Side-chain changes in a minibinder against a DUF6265 domain-containing protein

The target was a DUF6265 domain-containing protein from Gammaproteobacteria.

Target sequence: MTKRKCGARSVTALLMMLSTLVTPQSHAQDLDWLVGCWESFENYSKEVWVKNPDGTLLGFSASIERNDIAFYELLYIREVGGVLTYTAHPSGQNPAVFVISDRDEQRLVFENPQHDYPQRIVYEREGDALTAAISLLNGGRRLSFTQESCR

Starting minibinder: MKTVEIPVVATLPDGETASVRLKLTLDEETGDWSLEVEVSAPSADALVEILESLNEAFAEELARVRR

Folding the sequences together gives this model.
Amino acid sequence: MTKRKCGARSVTALLMMLSTLVTPQSHAQDLDWLVGCWESFENYSKEVWVKNPDGTLLGFSASIERNDIAFYELLYIREVGGVLTYTAHPSGQNPAVFVISDRDEQRLVFENPQHDYPQRIVYEREGDALTAAISLLNGGRRLSFTQESCR
Amino acid sequence: MKTVEIPVVATLPDGETASVRLKLTLDEETGDWSLEVEVSAPSADALVEILESLNEAFAEELARVRR
Repeated sequence: MTKRKCGARSVTALLMMLSTLVTPQSHAQDLDWLVGCWESFENYSKEVWVKNPDGTLLGFSASIERNDIAFYELLYIREVGGVLTYTAHPSGQNPAVFVISDRDEQRLVFENPQHDYPQRIVYEREGDALTAAISLLNGGRRLSFTQESCR
Repeated sequence: MKTVEIPVVATLPDGETASVRLKLTLDEETGDWSLEVEVSAPSADALVEILESLNEAFAEELARVRR
């Protein structure tokens, strides 16, 4: 099975119907650089991002410890009211929602000042390396790790 | 070898289908593991609607595999 079944081809289908209107592309299509399988050998973790046909990104993160799953969570990135948001659903916990606060070509910063920890989540890609970092808003308690494409 | 695989398919009120598949495979002897995700939903709202069920289903299947 292919890991990605996103229907980004809907624009092409409309063009075949001689549509005079460009199919609206989701703002999440700018996030193709995040799509893929990422792994950290240091943390024994993998994080997969796939794109739904509407452009919403679905993520799933897991880590292994002592030959068992130590942690996992569902993630998604979508627009709410035109604003890009990051939602995390850790197993057995309430979801946490973070709102975009800064963005660059291959960098996203999401923040939630009301969350206990983290309050800031940063994703940044450089080449084939994806760095994820979490912290308080003031930069305290920062944890950062770099991931590579899964083999 | 443990495999946790959750196919979630839902028929929405308008008759359209939303689906997500999560699959985690762990070879306990070698420590090798893989993670696969597939998704297809007609909208972000449809996707979010099934994700809570998916999280619970994954937790239940993981508990079953651990037994």

Nothing was measured in the laboratory: all structures and binding effects were computed.

Round 1. With leucine in place of Gly31 and tryptophan in place of Leu35, the binder scored far below the starting design. Its Gly31 had only grazed target Asn67, whereas Leu35, on the third strand, had rested against target Lys46, Val48 and Phe60. The variant could not be placed reliably on the target. Added bulk may have interfered, but neither change was isolated.

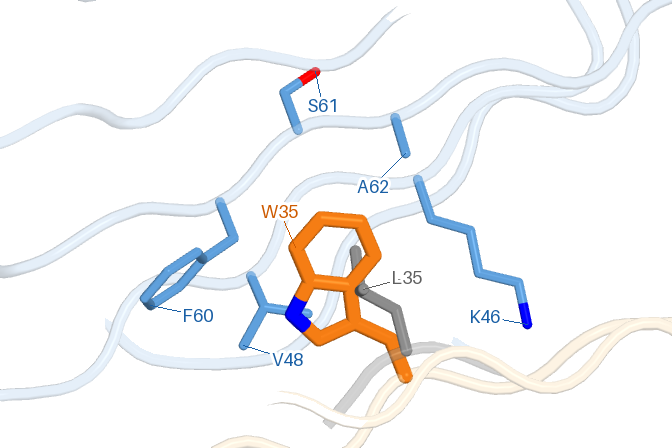
Tryptophan in place of binder Leu35 near target Lys46, Val48 and Phe60, with the old side chain gray, the new one orange and target residues blue. Only one of the repeated predictions is pictured each time, with dashes for its possible hydrogen bonds; the text follows the consensus of the predictions, so the two can differ.

Round 2. Glutamine in place of Asp45 and histidine in place of Arg66 made the modelled interaction much weaker. These binder helix residues had formed salt bridges with target Arg78 and Asp68, respectively, and Arg66 had also hydrogen-bonded to the backbone of target Ile69. The new binding arrangement was uncertain. Losing both charge pairs was a plausible cause, and the starting design remained the running best.

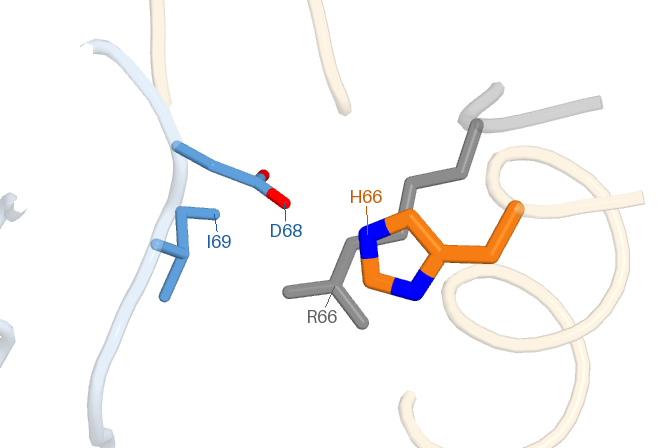
Histidine in place of binder Arg66 near target Asp68 and Ile69, with the variant laid onto the earlier design's pose.

Round 3. Predicted affinity rose with asparagine in place of Ser43 and alanine in place of Leu47. Binder loop position 43 stayed at the fringe of target Asn52 and Asp54, while Ala47 in the helix kept the contact with target Asn52 and added Leu58. Binder Glu52 gained a hydrogen bond to target Tyr76, and strand contacts were both gained and lost. The smaller alanine may have let the helix settle differently, although credit could not be divided. Both changes entered the running best.

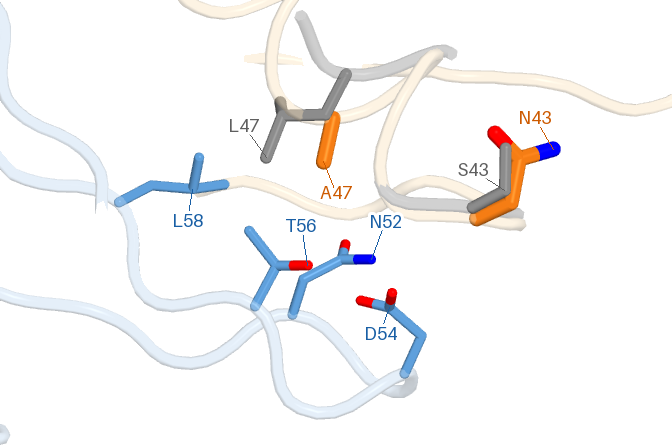
Alanine in place of binder Leu47 and asparagine in place of Ser43, near target Asn52, Asp54, Thr56 and Leu58.

Round 4. Histidine in place of Leu26 scored far below the running best. Both side chains lay against target Asn67 from the binder's second strand, so the contacts did not explain the drop. A rigid, polar ring may have suited this position less than an aliphatic chain.

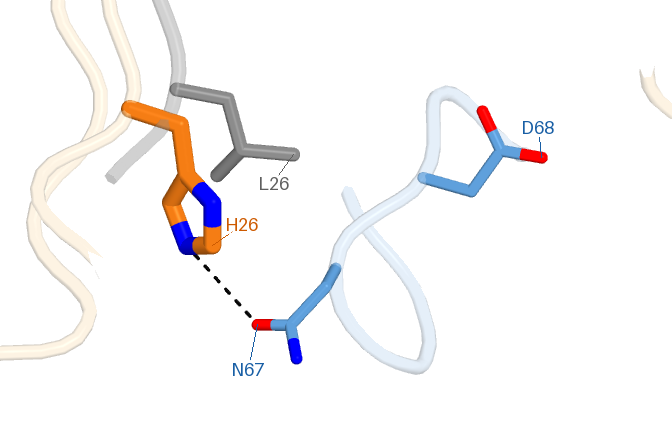
Histidine in place of binder Leu26, near target Asn67 and Asp68.

Round 5. With glutamine in place of Trp33, predicted affinity fell sharply. The binder's tryptophan had covered target Ser45, Lys46, Ala62 and Ile64 and made a backbone hydrogen bond to Lys46. The variant had no dependable placement, suggesting that a slim polar side chain could not replace the broad indole ring.

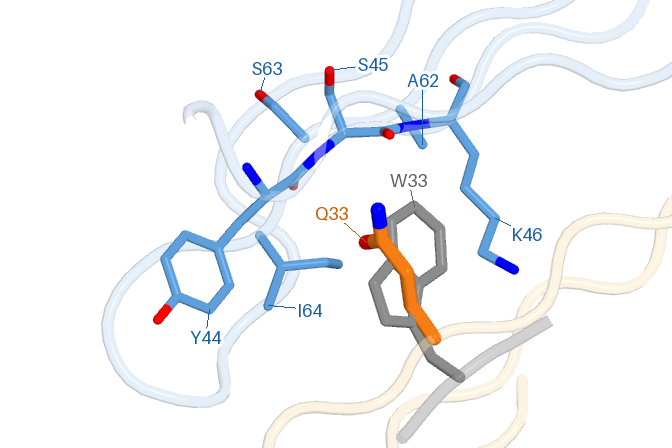
Glutamine in place of binder Trp33, near target Ser45, Lys46, Ala62 and Ile64.

Round 6. Isoleucine in place of Leu24 left predicted affinity essentially unchanged. On the binder's second strand, either isomer met target Ile69, so this hydrophobic contact appeared tolerant of different branching. The running best kept leucine.

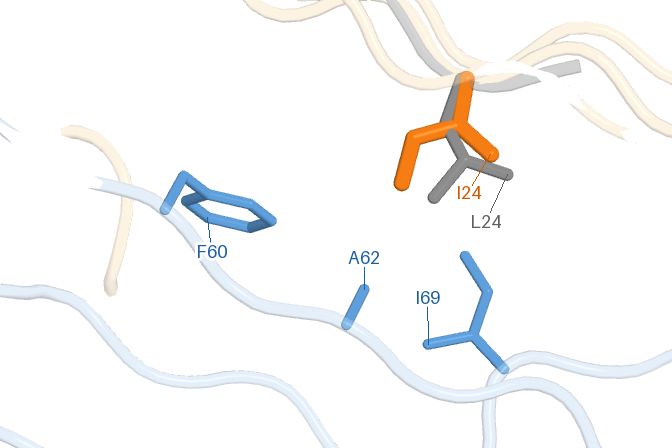
Isoleucine in place of binder Leu24, near target Phe60, Ala62 and Ile69.

Round 7. A binder with glutamine in place of Ala41 and phenylalanine in place of Asn55 was predicted to bind far more weakly. Its loop residue Ala41 and helix residue Asn55 had made backbone hydrogen bonds with target Asn52 and Tyr72, respectively. No trustworthy complex emerged. Either larger side chain might have obstructed that close approach, and neither was kept.

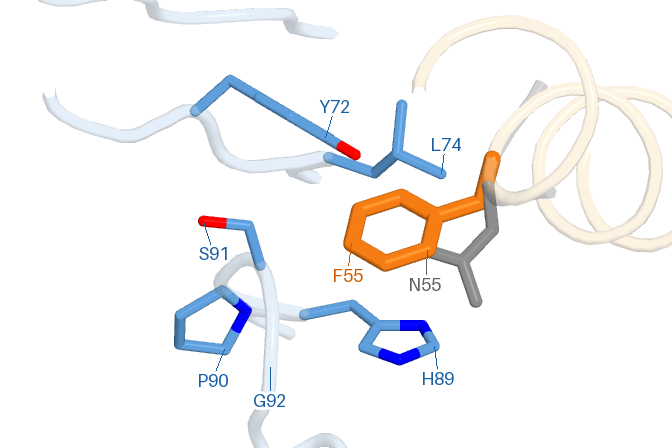
Phenylalanine in place of binder Asn55, near target Tyr72, Leu74 and His89.

Round 8. The modelled interaction became much weaker with tyrosine in place of Trp33 and asparagine in place of Arg66. Binder Tyr33 hydrogen-bonded to the backbone of target Tyr44, Ser45 and Lys46 and still met Ile64, but lost Ala62. Binder Asn66 kept the hydrogen bond to target Ile69 but not the salt bridge with Asp68, which binder Lys2 took up. The new polar contacts apparently did not compensate for the lost indole, the lost arginine, or both.

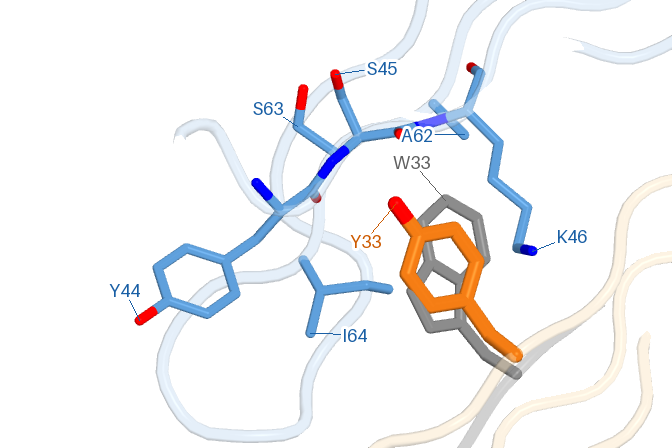
Tyrosine in place of binder Trp33, near target Tyr44, Ser45, Lys46, Ala62 and Ile64.

Round 9. Proline in place of Asn43 lowered predicted affinity steeply. The binder's asparagine had only brushed target Asn52 and Asp54, yet the variant's position on the target became uncertain. Proline restricts the backbone and lacks an amide hydrogen, so it may have distorted the loop leading into the helix.

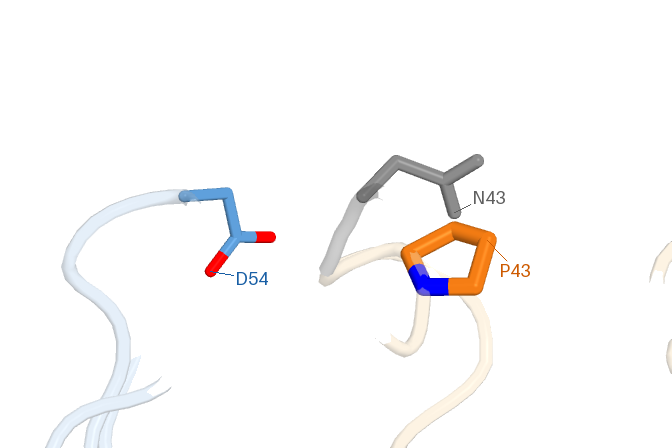
Proline in place of binder Asn43, near target Asp54.

Round 10. With tyrosine in place of Val37 and glutamate in place of Asp45, the design scored below the running best. On the binder's third strand, Tyr37 added target Val50, Leu58 and Gly59 to valine's partners, Val48 and Phe60. Binder Glu45, despite its unchanged charge, lost the salt bridge with target Arg78, and binder Ala47 lost target Asn52. Either the bulky ring or the longer acid could have been responsible.

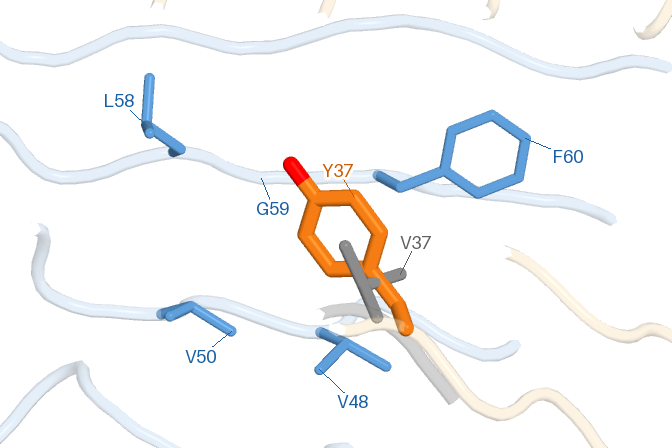
Tyrosine in place of binder Val37, near target Val48, Val50, Leu58, Gly59 and Phe60.

Round 11. Leucine in place of Val37 strengthened the modelled interaction. The binder's leucine kept target Val48, gave up Phe60 and reached Val50 and Gly59, with no contacts lost elsewhere. A modestly longer aliphatic side chain probably filled this nonpolar patch better. The variant became the running best.

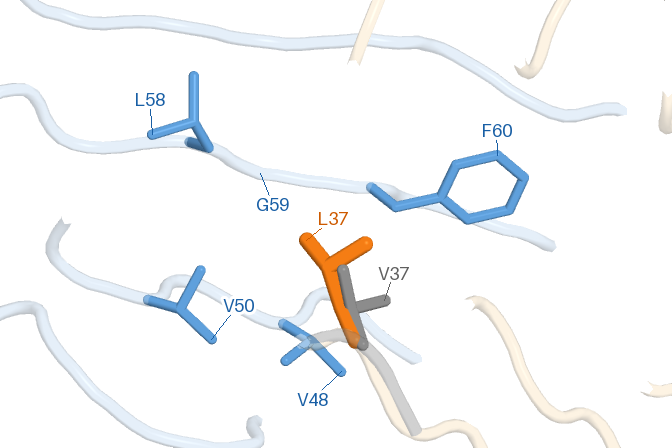
Leucine in place of binder Val37, near target Val48, Val50, Gly59 and Phe60.

Round 12. With methionine in place of Lys2 and valine in place of Ile6, the binder was predicted to bind more tightly. Neither first-strand residue had touched the target consistently in the running best. Binder Met2 now lay against target Ile69 and Val6 remained uninvolved, while binder Asn55 lost its backbone hydrogen bond to target Tyr72. The added hydrophobic contact may have helped, but an indirect effect of valine was also possible. Both changes were carried forward.

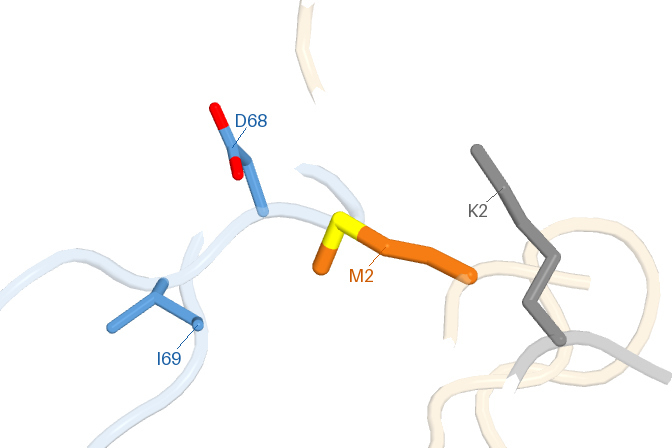
Methionine in place of binder Lys2, near target Asp68 and Ile69.

Round 13. Tryptophan in place of Leu35 and tyrosine in place of Asn43 brought a large fall in predicted affinity. Binder Trp35 added target Glu47, Ser61 and Ala62 to leucine's partners, while binder Tyr43 remained peripheral. In the helix, binder Leu54 lost target Leu74, and binder Asn55 moved from target His89 to Leu74. Together with round 1, this suggested that tryptophan was too large here, though it was never tried alone.

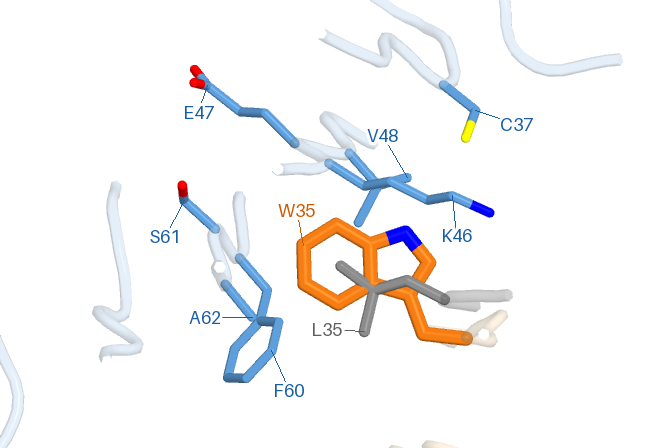
Tryptophan in place of binder Leu35, near target Lys46, Glu47, Val48, Phe60, Ser61 and Ala62.

Round 14. The modelled interaction weakened with tyrosine in place of Gly31 and aspartate in place of Leu35. Binder Tyr31 leaned on target Asn67, but binder Glu28 lost its backbone hydrogen bond to that residue. Binder Asp35 only skimmed target Cys37, Lys46, Val48 and Phe60. A short, charged side chain probably suited this largely nonpolar surface poorly, although the tyrosine may have contributed.

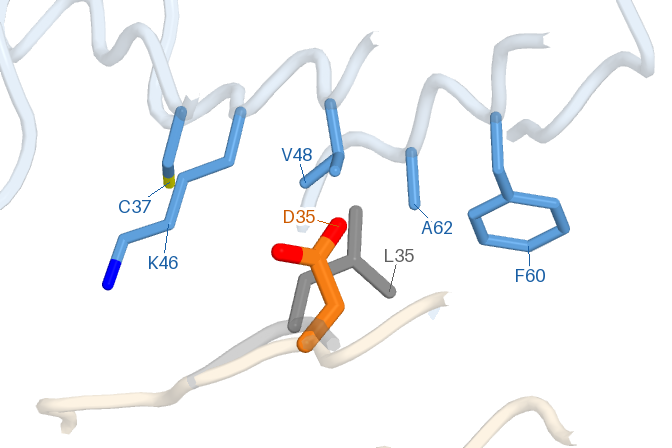
Aspartate in place of binder Leu35, near target Cys37, Lys46, Val48 and Phe60.

Round 15. Tyrosine in place of Leu37 scored below the running best. The binder's tyrosine kept leucine's partners, added target Leu58 and Phe60, and hydrogen-bonded to the Leu58 backbone. However, binder Ala47, Glu52 and Leu54 lost packing against target Asn52, Tyr76 and Leu74, respectively, although binder Asn55 gained Leu74. The ring seemed to win local contacts at the helix's expense, and leucine was retained.

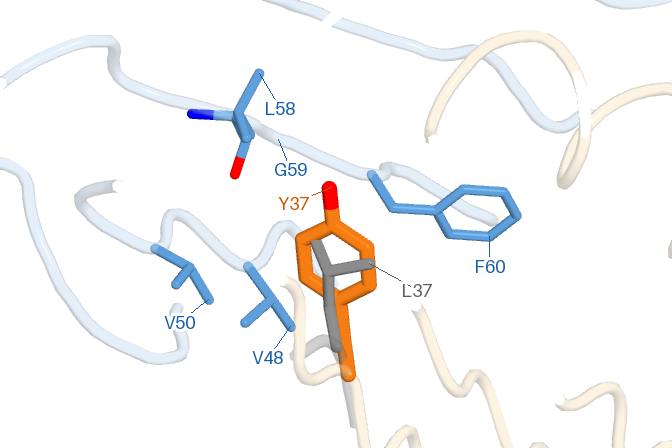
Tyrosine in place of binder Leu37, near target Val48, Val50, Leu58, Gly59 and Phe60.

Round 16. Methionine in place of Leu26 made no appreciable difference to predicted affinity. Both binder side chains met target Ile64 and Asn67, although binder Met2 lost target Ile69 in the variant. Unlike histidine, a flexible nonpolar chain appeared an adequate substitute. The running best stayed as it was.

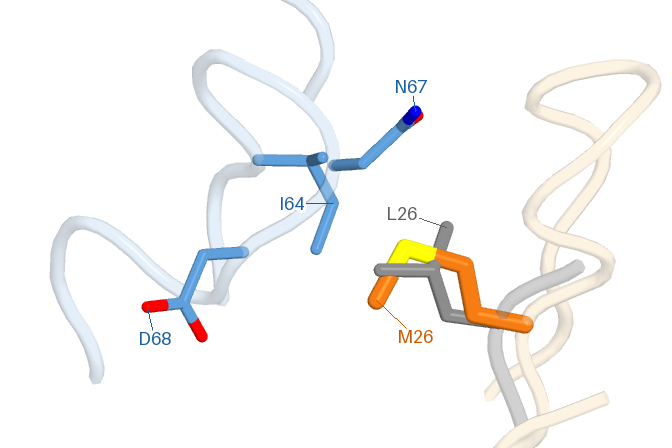
Methionine in place of binder Leu26, near target Ile64, Asn67 and Asp68.

The best design overall came from round 12 and carried Met2, Val6, Leu37, Asn43 and Ala47. Its interface was modelled with confidence, and it was predicted to bind far more tightly than the starting design.

Final minibinder: MMTVEVPVVATLPDGETASVRLKLTLDEETGDWSLELEVSAPNADAAVEILESLNEAFAEELARVRR

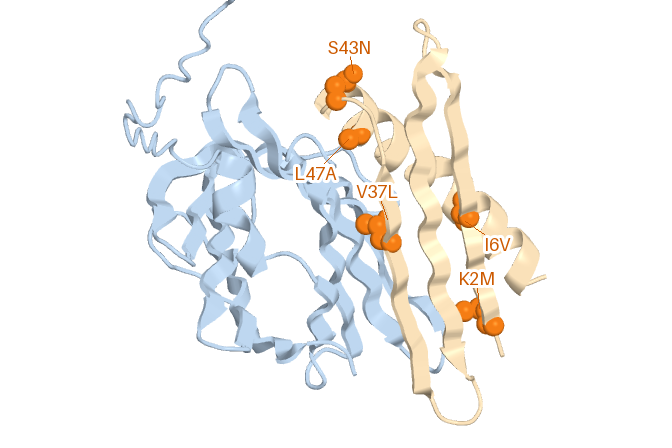
The final complex, with the target pale blue, the binder pale orange and side chains that differ from the start as orange spheres.

The predictions favored hydrophobic side chains of matched size against the target's strands. On the binder's third strand, this meant tryptophan at 33 over target Lys46, Ala62 and Ile64, and leucines at 35 and 37 over target Val48, Val50 and Phe60. Position 24 accepted leucine or isoleucine against target Ile69, and position 26 accepted leucine or methionine. Methionine at 2 and alanine at 47 were favored only as members of paired changes.

In the binder's helix, Val48, Leu51, Leu54 and Phe58 covered target Leu58, Phe60, Tyr72, Leu74 and Tyr76, and Glu52 hydrogen-bonded to target Tyr76 and His89, though none was varied. The best models also kept binder Asp45 and Arg66 paired with target Arg78 and Asp68; every design that altered either scored lower, always alongside a second change.

The predictions disfavored histidine at binder position 26, glutamine at 33, tyrosine at 37 and proline at 43 and, less certainly, tryptophan or aspartate at 35. Larger rings often touched more of the target without improving predicted binding, so a close fit that preserved the helix contacts appeared to matter more than reach.